# Recognizing an Aromatic Strand Patch and Its Loops on a DUF2141 Domain

A greasy patch ringed by charged groups poses a double problem: a binder must cover the patch with apolar side chains while giving the charges suitable partners. The target here is a DUF2141 domain-containing protein from Sphingomonadales, and the binder is a 68-residue minibinder of three helices.

Target sequence: MAKRGYQWTALIVAAAFGTEAGHAATAELRLCLEGLRSTRGMVRLCLAREVAAFPDCKEGASVRREMPVGAGPEHCFTLTALQPGLYAISLFHDENANARLDKTMSIPREGFGFSRNPKIGFGPPRFDAARIDVKAGQNSETIKVRYLL
Starting binder sequence: NNYSAEELEALRQIAVRMIREIKEAGVDGQISLRMYMAGVVDKIREKAPGISNAEIARILEEAIAEVQ

Modelled complex:
């Protein structure tokens, strides 16, 4: 009858695990795009948490998001379930939705943009020039999309 | 703006030099490569105001082919 008392180890373990394997506070980012030349295709994002992941979304702590541009008059997306912290965001507008370079592949025909809208010289901006601090709760950022061709 | 054959050849040679430098630097990654190529486009437009996008694309295609 009291033998169940010797099996209470499972309840203690469950209680210990129930406390905070859970989420720390999370962030949302309302990201709005300006300068899109069409509503065709996809916007593809890299939210890099490390210098080495920016801008190409290589290995390391990064978040990828892909969404259709959408037909609305303002092109804003809510990115949810982000860990608070520093990010640098790169994006491109994949107008033909192929997830790759255009068919003229060596030629920069896609739209592109970066968080904080740094001046683009020769090559990608540095991580620090695009770095934003994403805080727990609500955040907003506007990225100006640029097309060269 | 129409540019003479000699002017277009000069632009092509500028593009060849810049693209060769990009290749020699060993740029790795598709976004990074695009950002360097965007710089070549910007240089062409600086040198040839009002040049058409179609002409820029031809210059780049020829320059890429010569470097590779």
């Amino acid at each position: 009858m009291a033998k169940r008392g010797y099996q209470w180890t499972a309840l203690i373990v469950a209680a210990a695990f129930g406390t905070e394997a859970g989420h720390a506070a999370t962030a949302e980012l309302r990201l709005c795009l300006e300068g899109l030349r069409s509503t065709r295709g996809m916007v593809r994002l890299c939210l890099a948490r490390e210098v080495a992941a920016f801008p190409d979304c290589k290995e390391g702590a990064s978040v990828r998001r892909e969404m259709p541009v959408g037909a609305g008059p303002e092109h804003c997306f809510t990115l949810t379930a982000l860990q608070p912290g520093l990010y640098a965001i790169s994006l491109f507008h994949d107008e033909n939705a192929n997830a790759r370079l255009d068919k003229t592949m060596s030629i920069p025909r896609e739209g592109f943009g970066f968080s904080r809208n740094p001046k683009i010289g020769f090559g990608p901006p540095r991580f620090d020039a695009a770095r934003i601090d994403v805080k727990a709760g609500q955040n907003s950022e506007t990225i100006k999309v640029r097309y060269l061709l | 703006n129409n540019y003479s054959a000699e002017e277009l050849e000069a632009l092509r040679q500028i593009a060849v030099r810049m693209i060769r430098e990009i290749k020699e630097a060993g740029v790795d990654g598709q976004i990074s490569l695009r950002m360097y190529m965007a710089g070549v486009v910007d240089k062409i437009r600086e040198k040839a105001p009002g040049i058409s996008n179609a002409e820029i694309a031809r210059i780049l295609e020829e320059a890429i082919a010569e470097v590779q």

On the target, strand residues Phe92, Phe112 and Phe114 form the aromatic patch. Around it lie loops carrying Met105, Pro108, Phe122, Pro124 and Leu149, and charged residues including Asp56, Lys58, Arg109, Glu110 and Arg146. The binder's helix 2 lies over the strands, with helices 1 and 3 reaching the loops.

Nothing here was measured in a laboratory: the structures are computed, and each effect is called from a prediction model's assessment of the interface. Each trial is compared with the running best, meaning the best design so far, and its mutations are carried forward only if it comes out ahead.

**Trial 1.** The mutations are Arg34→Met and Arg45→Ile, both in the binder's helix 2. In the starting design, Arg34 forms a salt bridge with target Glu110, and the side chain of Arg45 hydrogen-bonds to the backbone of target Leu148. The pair is predicted to leave binding about where it was, so the starting design remains the running best. Met34 now packs against Phe92, Pro108, Glu110 and Phe112, while Ile45 finds no lasting contact. The apolar contacts gained at 34 may roughly offset the polar ones lost.

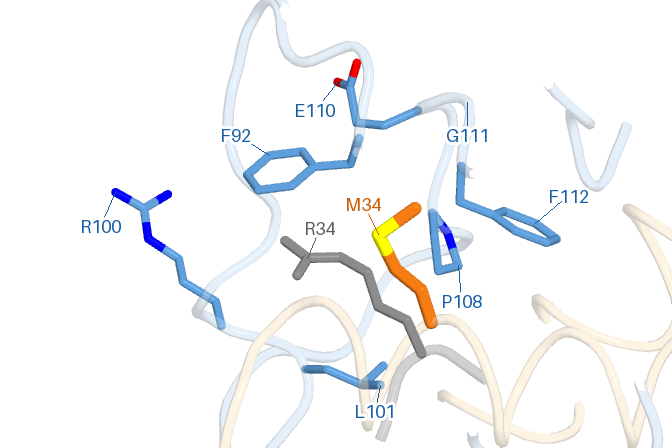
Arg34→Met on the binder, with the old side chain in gray, the new one in orange and target residues, including Phe92, Pro108, Glu110 and Phe112, in blue. Only one of the repeated predictions is pictured each time, with dashes for its possible hydrogen bonds; the text follows the consensus of the predictions, so the two can differ.

**Trial 2.** Leu33→Tyr and Arg34→Ile are made together in helix 2. Leu33 has no lasting contact with the target, and Arg34 bridges to Glu110. This pair comes out ahead in the prediction and becomes the running best. Tyr33 packs on Met105 and Pro108, and its side chain hydrogen-bonds to the backbone of Ser106; Ile34 packs on Pro108 and Phe112. Nearby, binder Gln30 gains contact with Phe92, and Ile31 with Ser90 and Leu91. A likely reason is that both new side chains offer apolar surface to an apolar region, though the trial cannot divide the credit.

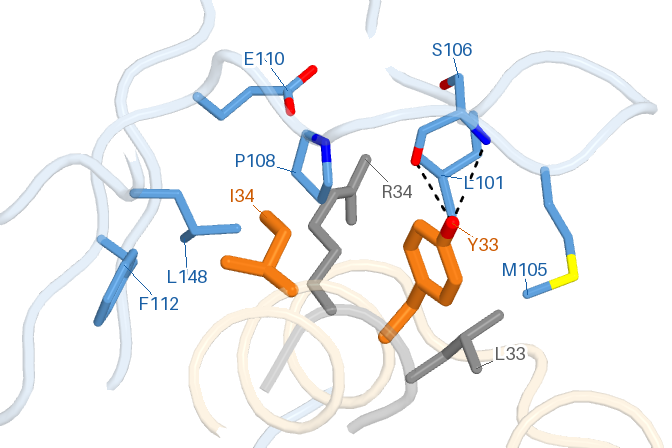
Arg34→Ile and Leu33→Tyr on the binder, beside target residues Met105, Ser106, Pro108 and Phe112.

**Trial 3.** A single mutation, Asn53→Asp, places a negative charge in helix 3, where Asn53 packs against target Leu149. The predicted effect is negligible, and the running best is unchanged. Asp53 keeps the same contact with Leu149. The two side chains are nearly equal in size, and the new charge gains no partner on the target, which may be why little changes.

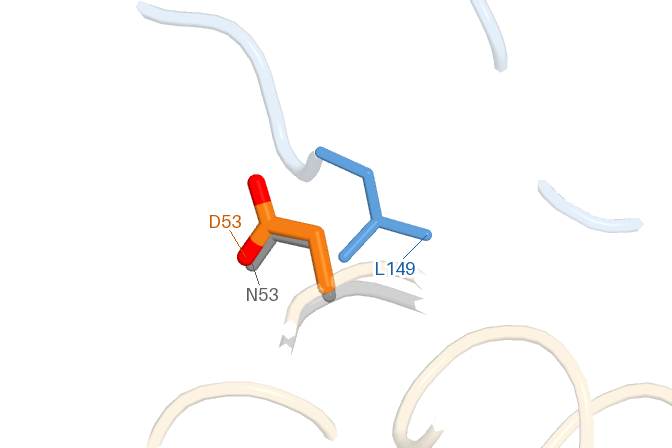
Asn53→Asp on the binder, beside target Leu149.

**Trial 4.** Two small helix 2 residues are enlarged: Ser32→Ile and Ala38→Ile. Ser32 hydrogen-bonds to target Asp56 through both its backbone and its side chain; Ala38 rests on Leu148. Together the mutations are expected to hurt binding, and they are dropped. Ile32 touches only Pro55, whereas Ile38 reaches Phe112, Ile120 and Leu148. The backbone hydrogen bonds from Gln30 and Ile31 to Asp56 also vanish. Losing polar partners for a charged residue may outweigh the added apolar contact, but the two mutations are not separated.

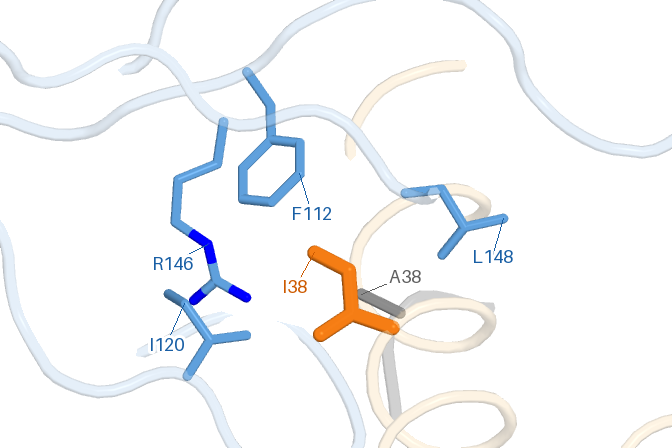
Ala38→Ile on the binder, beside target residues Phe112, Ile120 and Leu148.

**Trial 5.** Tyr36→Trp in helix 2 is paired with Ile64→Gln in helix 3. Tyr36 packs on target Phe122, Gly123 and Pro124; Ile64 packs on Met105 and Ser106. Binding is predicted to diminish sharply, so the running best stands. Trp36 touches the same three residues as Tyr36, but Gln64 keeps only Met105. Binder Ile19 and Gln68 also lose their contacts with Met105. Polar Gln may be a poor replacement for Ile beside Met105, although the part played by Trp36 remains unknown.

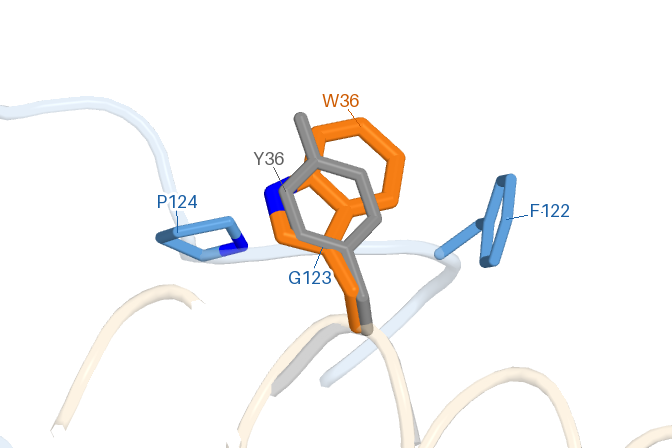
Tyr36→Trp on the binder, beside target residues Phe122, Gly123 and Pro124.

**Trial 6.** Gln30→Val in helix 2 joins Ala57→Asp in helix 3. Gln30 packs on target Phe92 and makes a backbone hydrogen bond to Asp56, while Ala57 only grazes Ile107 and Leu149. The pair is predicted to boost binding and is carried forward as the new running best. Val30 keeps Phe92 but not the hydrogen bond; Asp57 forms a salt bridge with Arg109 and packs on Leu149. Opposite charges meeting at Arg109 offer a plausible reason, though Val30 may contribute too.

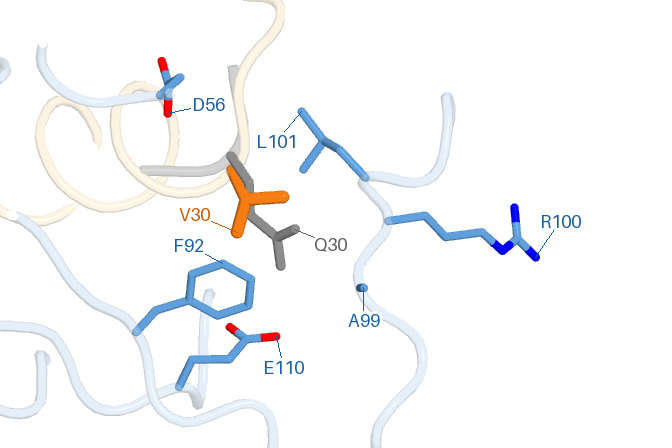
Gln30→Val on the binder, beside target residues including Asp56, Phe92 and Leu101.

**Trial 7.** Tyr33→Phe removes a single hydroxyl group from helix 2. Tyr33 packs on target Leu101, Met105 and Pro108, and its side chain hydrogen-bonds to the backbone of Ser106. Without the hydroxyl, the design comes out behind in the prediction, and Tyr33 is retained. Phe33 still packs on Met105 and Pro108 but loses Leu101 and the hydrogen bond, even as binder Val67 gains contact with Met105. Since the ring remains, the lost hydrogen bond is a likely cause.

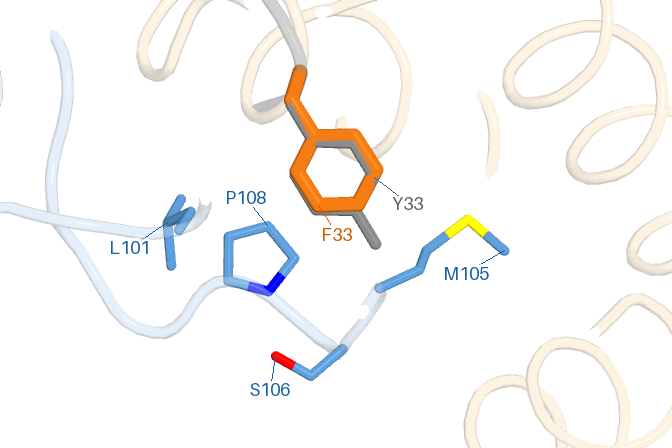
Tyr33→Phe on the binder, beside target residues Leu101, Met105, Ser106 and Pro108.

**Trial 8.** Glu21→Thr in helix 1 accompanies Gly39→Ala in helix 2. Glu21 makes no lasting contact with the target, and Gly39 lies only lightly against Gly121 and Phe122. No real change in binding is predicted, and the running best is kept. Thr21 is as detached as Glu21, while Ala39 packs on Phe122. Meanwhile binder Met18 and Ile22 lose Phe122, and Met35 loses its backbone hydrogen bond with Gly123. Those losses would suggest a weaker interface, so the contacts do not explain the even result.

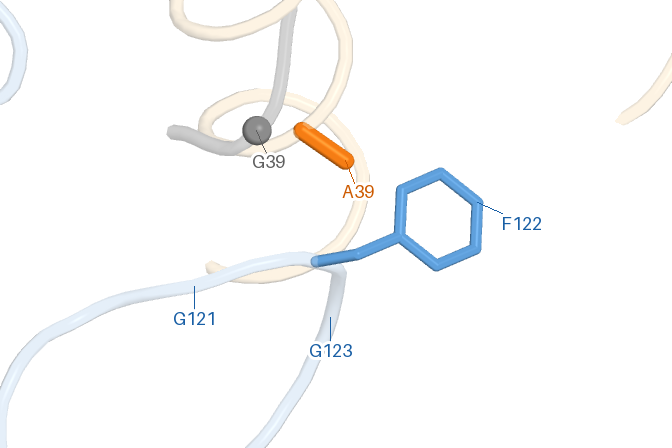
Gly39→Ala on the binder, beside target residues Gly121, Phe122 and Gly123.

**Trial 9.** Val30→Met in helix 2 is combined with Ile64→Trp in helix 3. Val30 packs on target Phe92; Ile64 packs on Met105, Ser106 and Ile107. The combination falls far behind in the prediction and is discarded. Met30 keeps Phe92 and adds Leu101. Trp64 hydrogen-bonds through its side chain to the backbone of Met105 and packs on Met105 and Ser106, but it loses Ile107, and binder Ile19 and Gln68 lose Met105. The bulk of Trp64 may displace these neighbors, though Met30 cannot be cleared of blame.

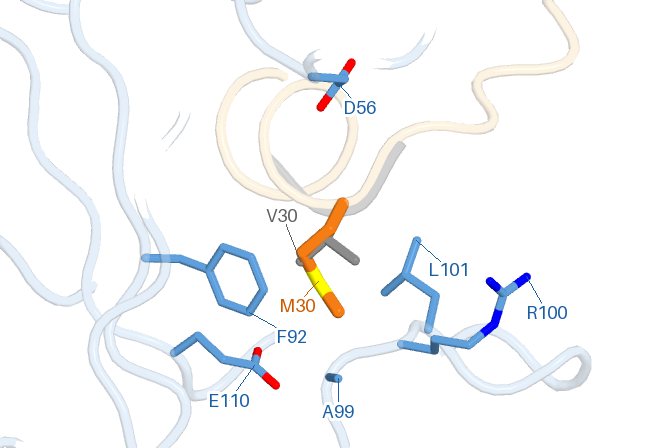
Val30→Met on the binder, beside target residues including Phe92 and Leu101.

**Trial 10.** Ile22→Leu in helix 1 and Tyr36→Gly in helix 2 are tested together. Ile22 packs on target Met105 and Phe122, and Tyr36 on Phe122, Gly123 and Pro124. Predicted binding is about level with the running best, which stays in place. Leu22 makes only slight contact with Met105, and Gly36 makes none that lasts. Elsewhere, Met18 loses Phe122, Asp28 loses its salt bridge with Lys58, and Met35 loses its backbone hydrogen bond with Gly123. The contacts leave this near-tie unexplained.

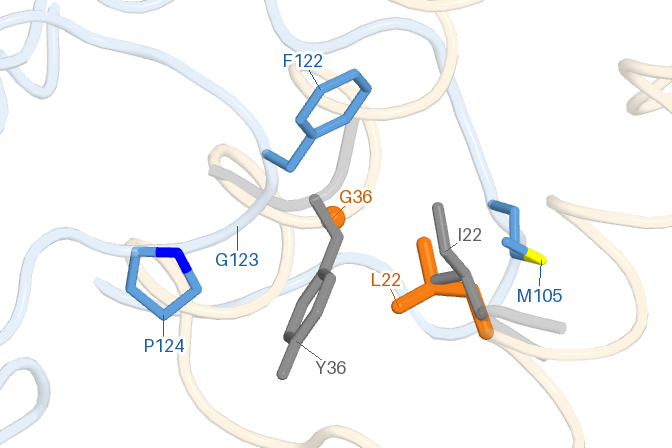
Tyr36→Gly and Ile22→Leu on the binder, beside target residues Met105, Phe122, Gly123 and Pro124.

**Trial 11.** Asp57→Ile exchanges charge for apolar bulk in helix 3. Asp57 forms a salt bridge with target Arg109 and packs on Leu149. The mutation is expected to hurt, leaving Asp57 in the running best. Ile57 packs on Ile107 and Leu149 but has no charge to offer Arg109. Binder Tyr33 gains Ser106, while Ile64 loses Ile107 and Gln68 loses Met105. The missing salt bridge is a reasonable explanation, since Ile57 keeps the contact with Leu149.

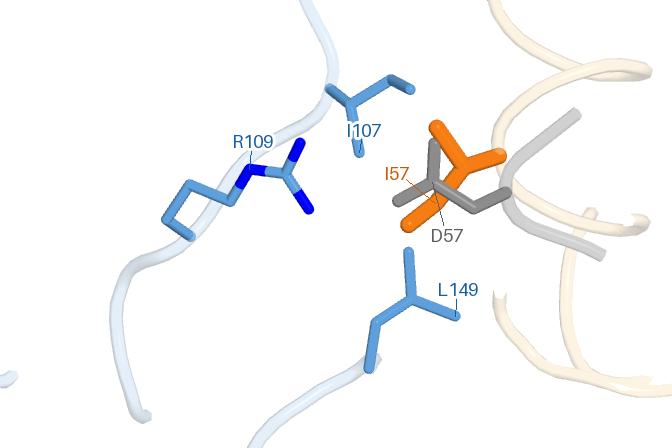
Asp57→Ile on the binder, beside target residues Ile107, Arg109 and Leu149.

**Trial 12.** Tyr33→Arg puts a positive charge in helix 2, where Tyr33 packs on target Leu101, Met105 and Pro108 and hydrogen-bonds through its side chain to the backbone of Ser106. Binding is predicted to diminish, and Tyr33 stays. Arg33 makes a side-chain hydrogen bond to the backbone of Asp102 but loses the earlier contacts. Binder Ile22, Lys23 and Val41 also lose contacts, with Phe122, Met105 and Leu148 respectively. A charged side chain is probably a poor stand-in for an aromatic ring among apolar residues.

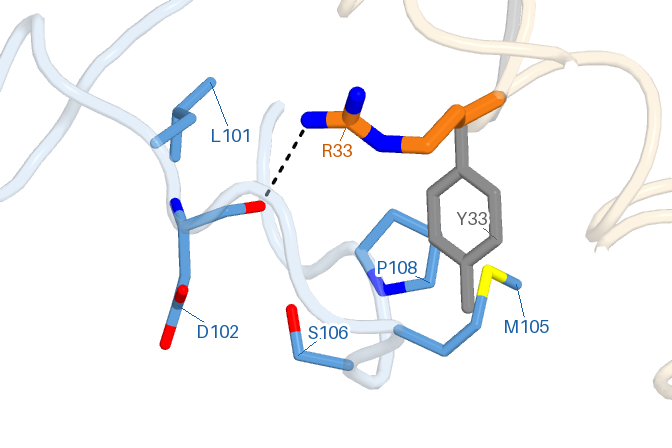
Tyr33→Arg on the binder, beside target residues including Leu101, Asp102, Met105 and Pro108.

**Trial 13.** Met35→Trp introduces a large aromatic side chain in helix 2. Met35 packs on target Phe112, Phe114, Ile120, Gly123 and Pro124, and shares a backbone hydrogen bond with Gly123. The prediction sees no meaningful difference, so Met35 remains. Trp35 loses Phe112 but adds Lys119 and Pro125, and its side chain hydrogen-bonds to the backbones of Gly121 and Gly123. Binder Glu21, Ile34 and Ala38 gain contacts as well. The added bulk may carry a cost that cancels these gains.

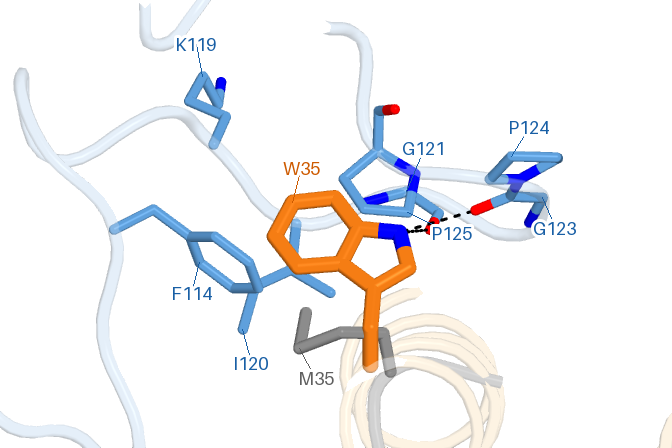
Met35→Trp on the binder, beside target residues including Phe114, Lys119, Gly123 and Pro125.

**Trial 14.** Helix 1 receives two aromatic residues, Ile22→Trp and Lys23→Tyr. Ile22 packs on target Met105 and Phe122, and Lys23 on Met105. The pair comes out behind in the prediction and is not adopted. Trp22 and Tyr23 touch exactly the same target residues as their predecessors, so the contacts alone do not account for the decline. The larger rings may simply fit less comfortably, but neither mutation is tested alone.

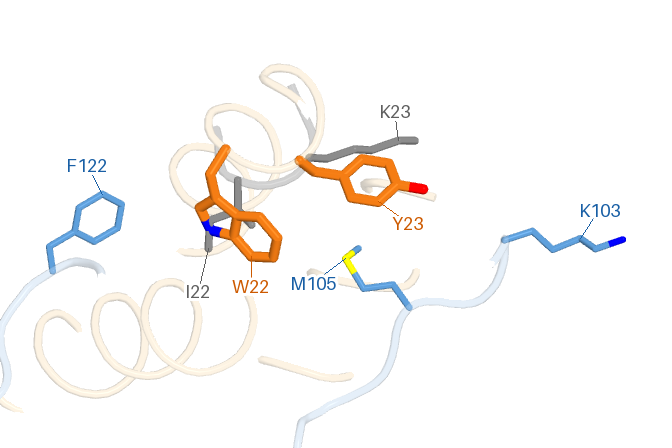
Ile22→Trp and Lys23→Tyr on the binder, beside target residues Lys103, Met105 and Phe122.

**Trial 15.** Val30→Arg in helix 2 comes with Asp57→Glu in helix 3. Val30 packs on target Phe92; Asp57 bridges to Arg109 and packs on Leu149. Predicted binding barely moves, and the running best is unaltered. Arg30 packs on Phe92 and Ala99, forms a salt bridge with Glu110, and hydrogen-bonds through its side chain to the backbones of Asn98, Ala99 and Arg100; its own backbone hydrogen-bonds to Asp56. Glu57 preserves both contacts of Asp57, as its matching charge would suggest. Why Arg30's many contacts bring no gain is unclear.

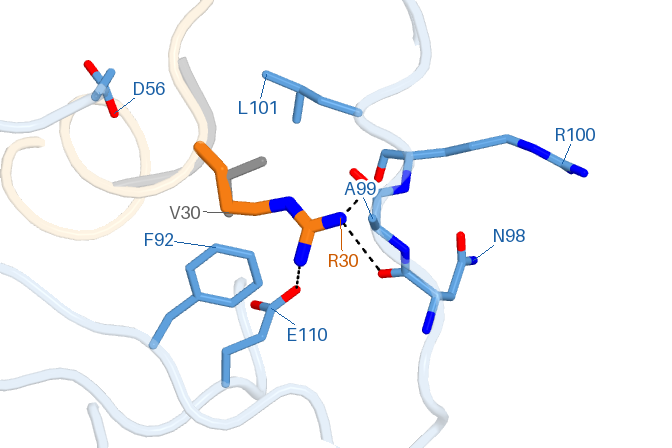
Val30→Arg on the binder, beside target residues including Asp56, Phe92, Asn98 and Glu110.

**Trial 16.** Glu21→Ala in helix 1 is paired with Ile56→Glu in helix 3. Glu21 has no lasting contact with the target, while Ile56 packs on Leu149. Together they are expected to hurt, and neither is kept. Ala21 is equally remote, and Glu56 scarcely meets Leu149. Binder Asn53 and Asp57 lose Leu149 too, and Ile22 loses Phe122, although Tyr33 gains Ser106. A charge facing apolar Leu149 is a likely problem, but the pairing leaves some doubt.

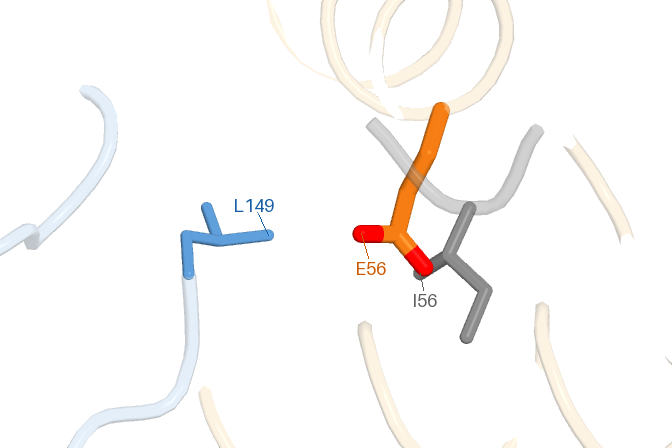
Ile56→Glu on the binder, beside target Leu149.

**Trial 17.** Gly29→His in the loop before helix 2 joins Ile34→Trp within that helix. Gly29 lies lightly against target Asp56, Lys58 and Leu101; Ile34 packs on Pro108 and Phe112. The prediction places this pair behind the running best, which holds. His29 packs on Asp56 and Lys58, and Trp34 spreads across Phe92, Leu101, Pro108, Glu110 and Phe112. In exchange, Asp28 loses its salt bridge with Lys58, Val30 loses Phe92 and Ile31 loses Ser90. The larger side chains may disturb their neighbors, with the share of each unresolved.

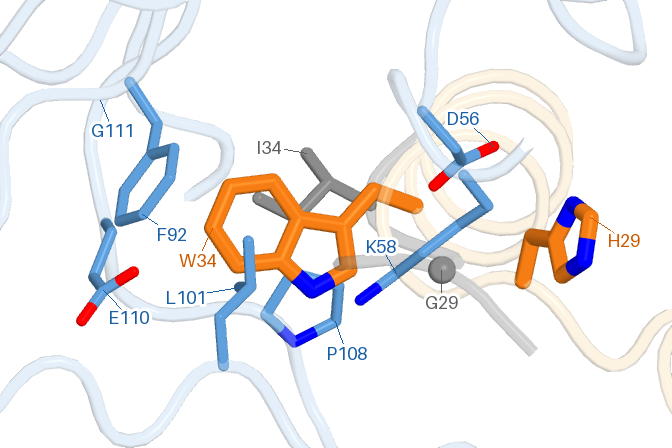
Ile34→Trp and Gly29→His on the binder, beside target residues including Asp56, Lys58, Phe92 and Pro108.

**Trial 18.** Met35→Ala cuts back the helix 2 side chain that packs on target Phe112, Phe114, Ile120, Gly123 and Pro124; Met35 also shares a backbone hydrogen bond with Gly123. The smaller residue is predicted to boost binding and enters the running best. Ala35 retains the hydrogen bond and the contacts with Gly123 and Pro124, but gives up the other three. Around it, Tyr33 gains Ser106, Ala38 gains Phe112, and Asp42 forms a salt bridge with Arg146. Reduced bulk may let these neighbors settle better.

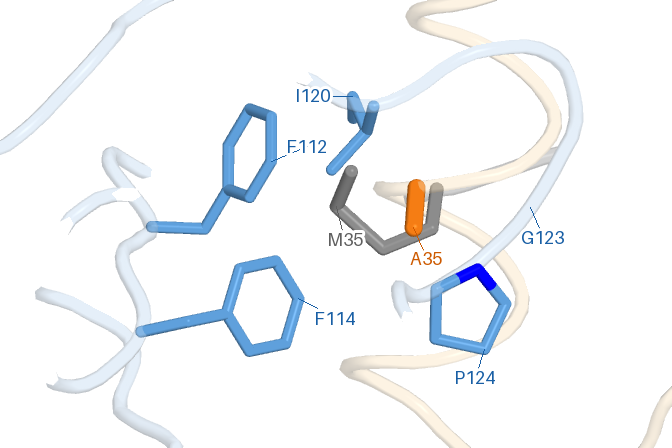
Met35→Ala on the binder, beside target residues Phe112, Phe114, Ile120, Gly123 and Pro124.

The design from Trial 18 is the best overall. It carries Gln30→Val, Leu33→Tyr, Arg34→Ile, Met35→Ala and Ala57→Asp, and is predicted to bind far better than the starting design.

Final binder sequence: NNYSAEELEALRQIAVRMIREIKEAGVDGVISYIAYMAGVVDKIREKAPGISNAEIDRILEEAIAEVQ

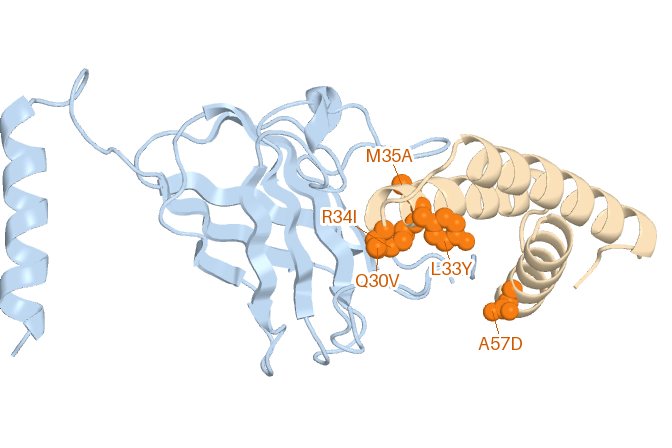
The whole final complex, with the target in pale blue, the binder in pale orange and the side chains that differ from the start as orange spheres.

**What this target wants from a binder**

The predictions favor a helix 2 that fits closely over the aromatic strands without excess bulk. Position 33 gives the clearest lesson: Tyr is favored over both Phe and Arg, consistent with a need for an aromatic ring that can also hydrogen-bond near Ser106. At 35, Ala is favored over Met, while Trp gains nothing over Met despite its wider contacts. Position 34 appears to suit a mid-sized apolar residue such as Ile beside Pro108 and Phe112, though every test there involved a second mutation.

At the edges, charge matters. An acidic residue at 57 suits Arg109: Ile is predicted to be worse than Asp, and Glu holds level in a paired test. Ser32 makes hydrogen bonds to Asp56 that seem worth keeping, and Asp28 and Asp42 offer partners to Lys58 and Arg146.

In helix 3, apolar Ile is the safer choice at 56 and 64, near Leu149 and Met105, since replacements at both appear only in pairs that fare worse. Position 30 is less settled: Val belongs to the best design, but Arg is tolerated alongside Glu57. Position 36 is also uncertain, because Gly holds level in one pair while Trp appears in a much weaker one.

What to avoid, on these predictions, is judging a mutation by its contact count. Large side chains often touch more of this target without any expected gain, and a well-placed small residue can do better.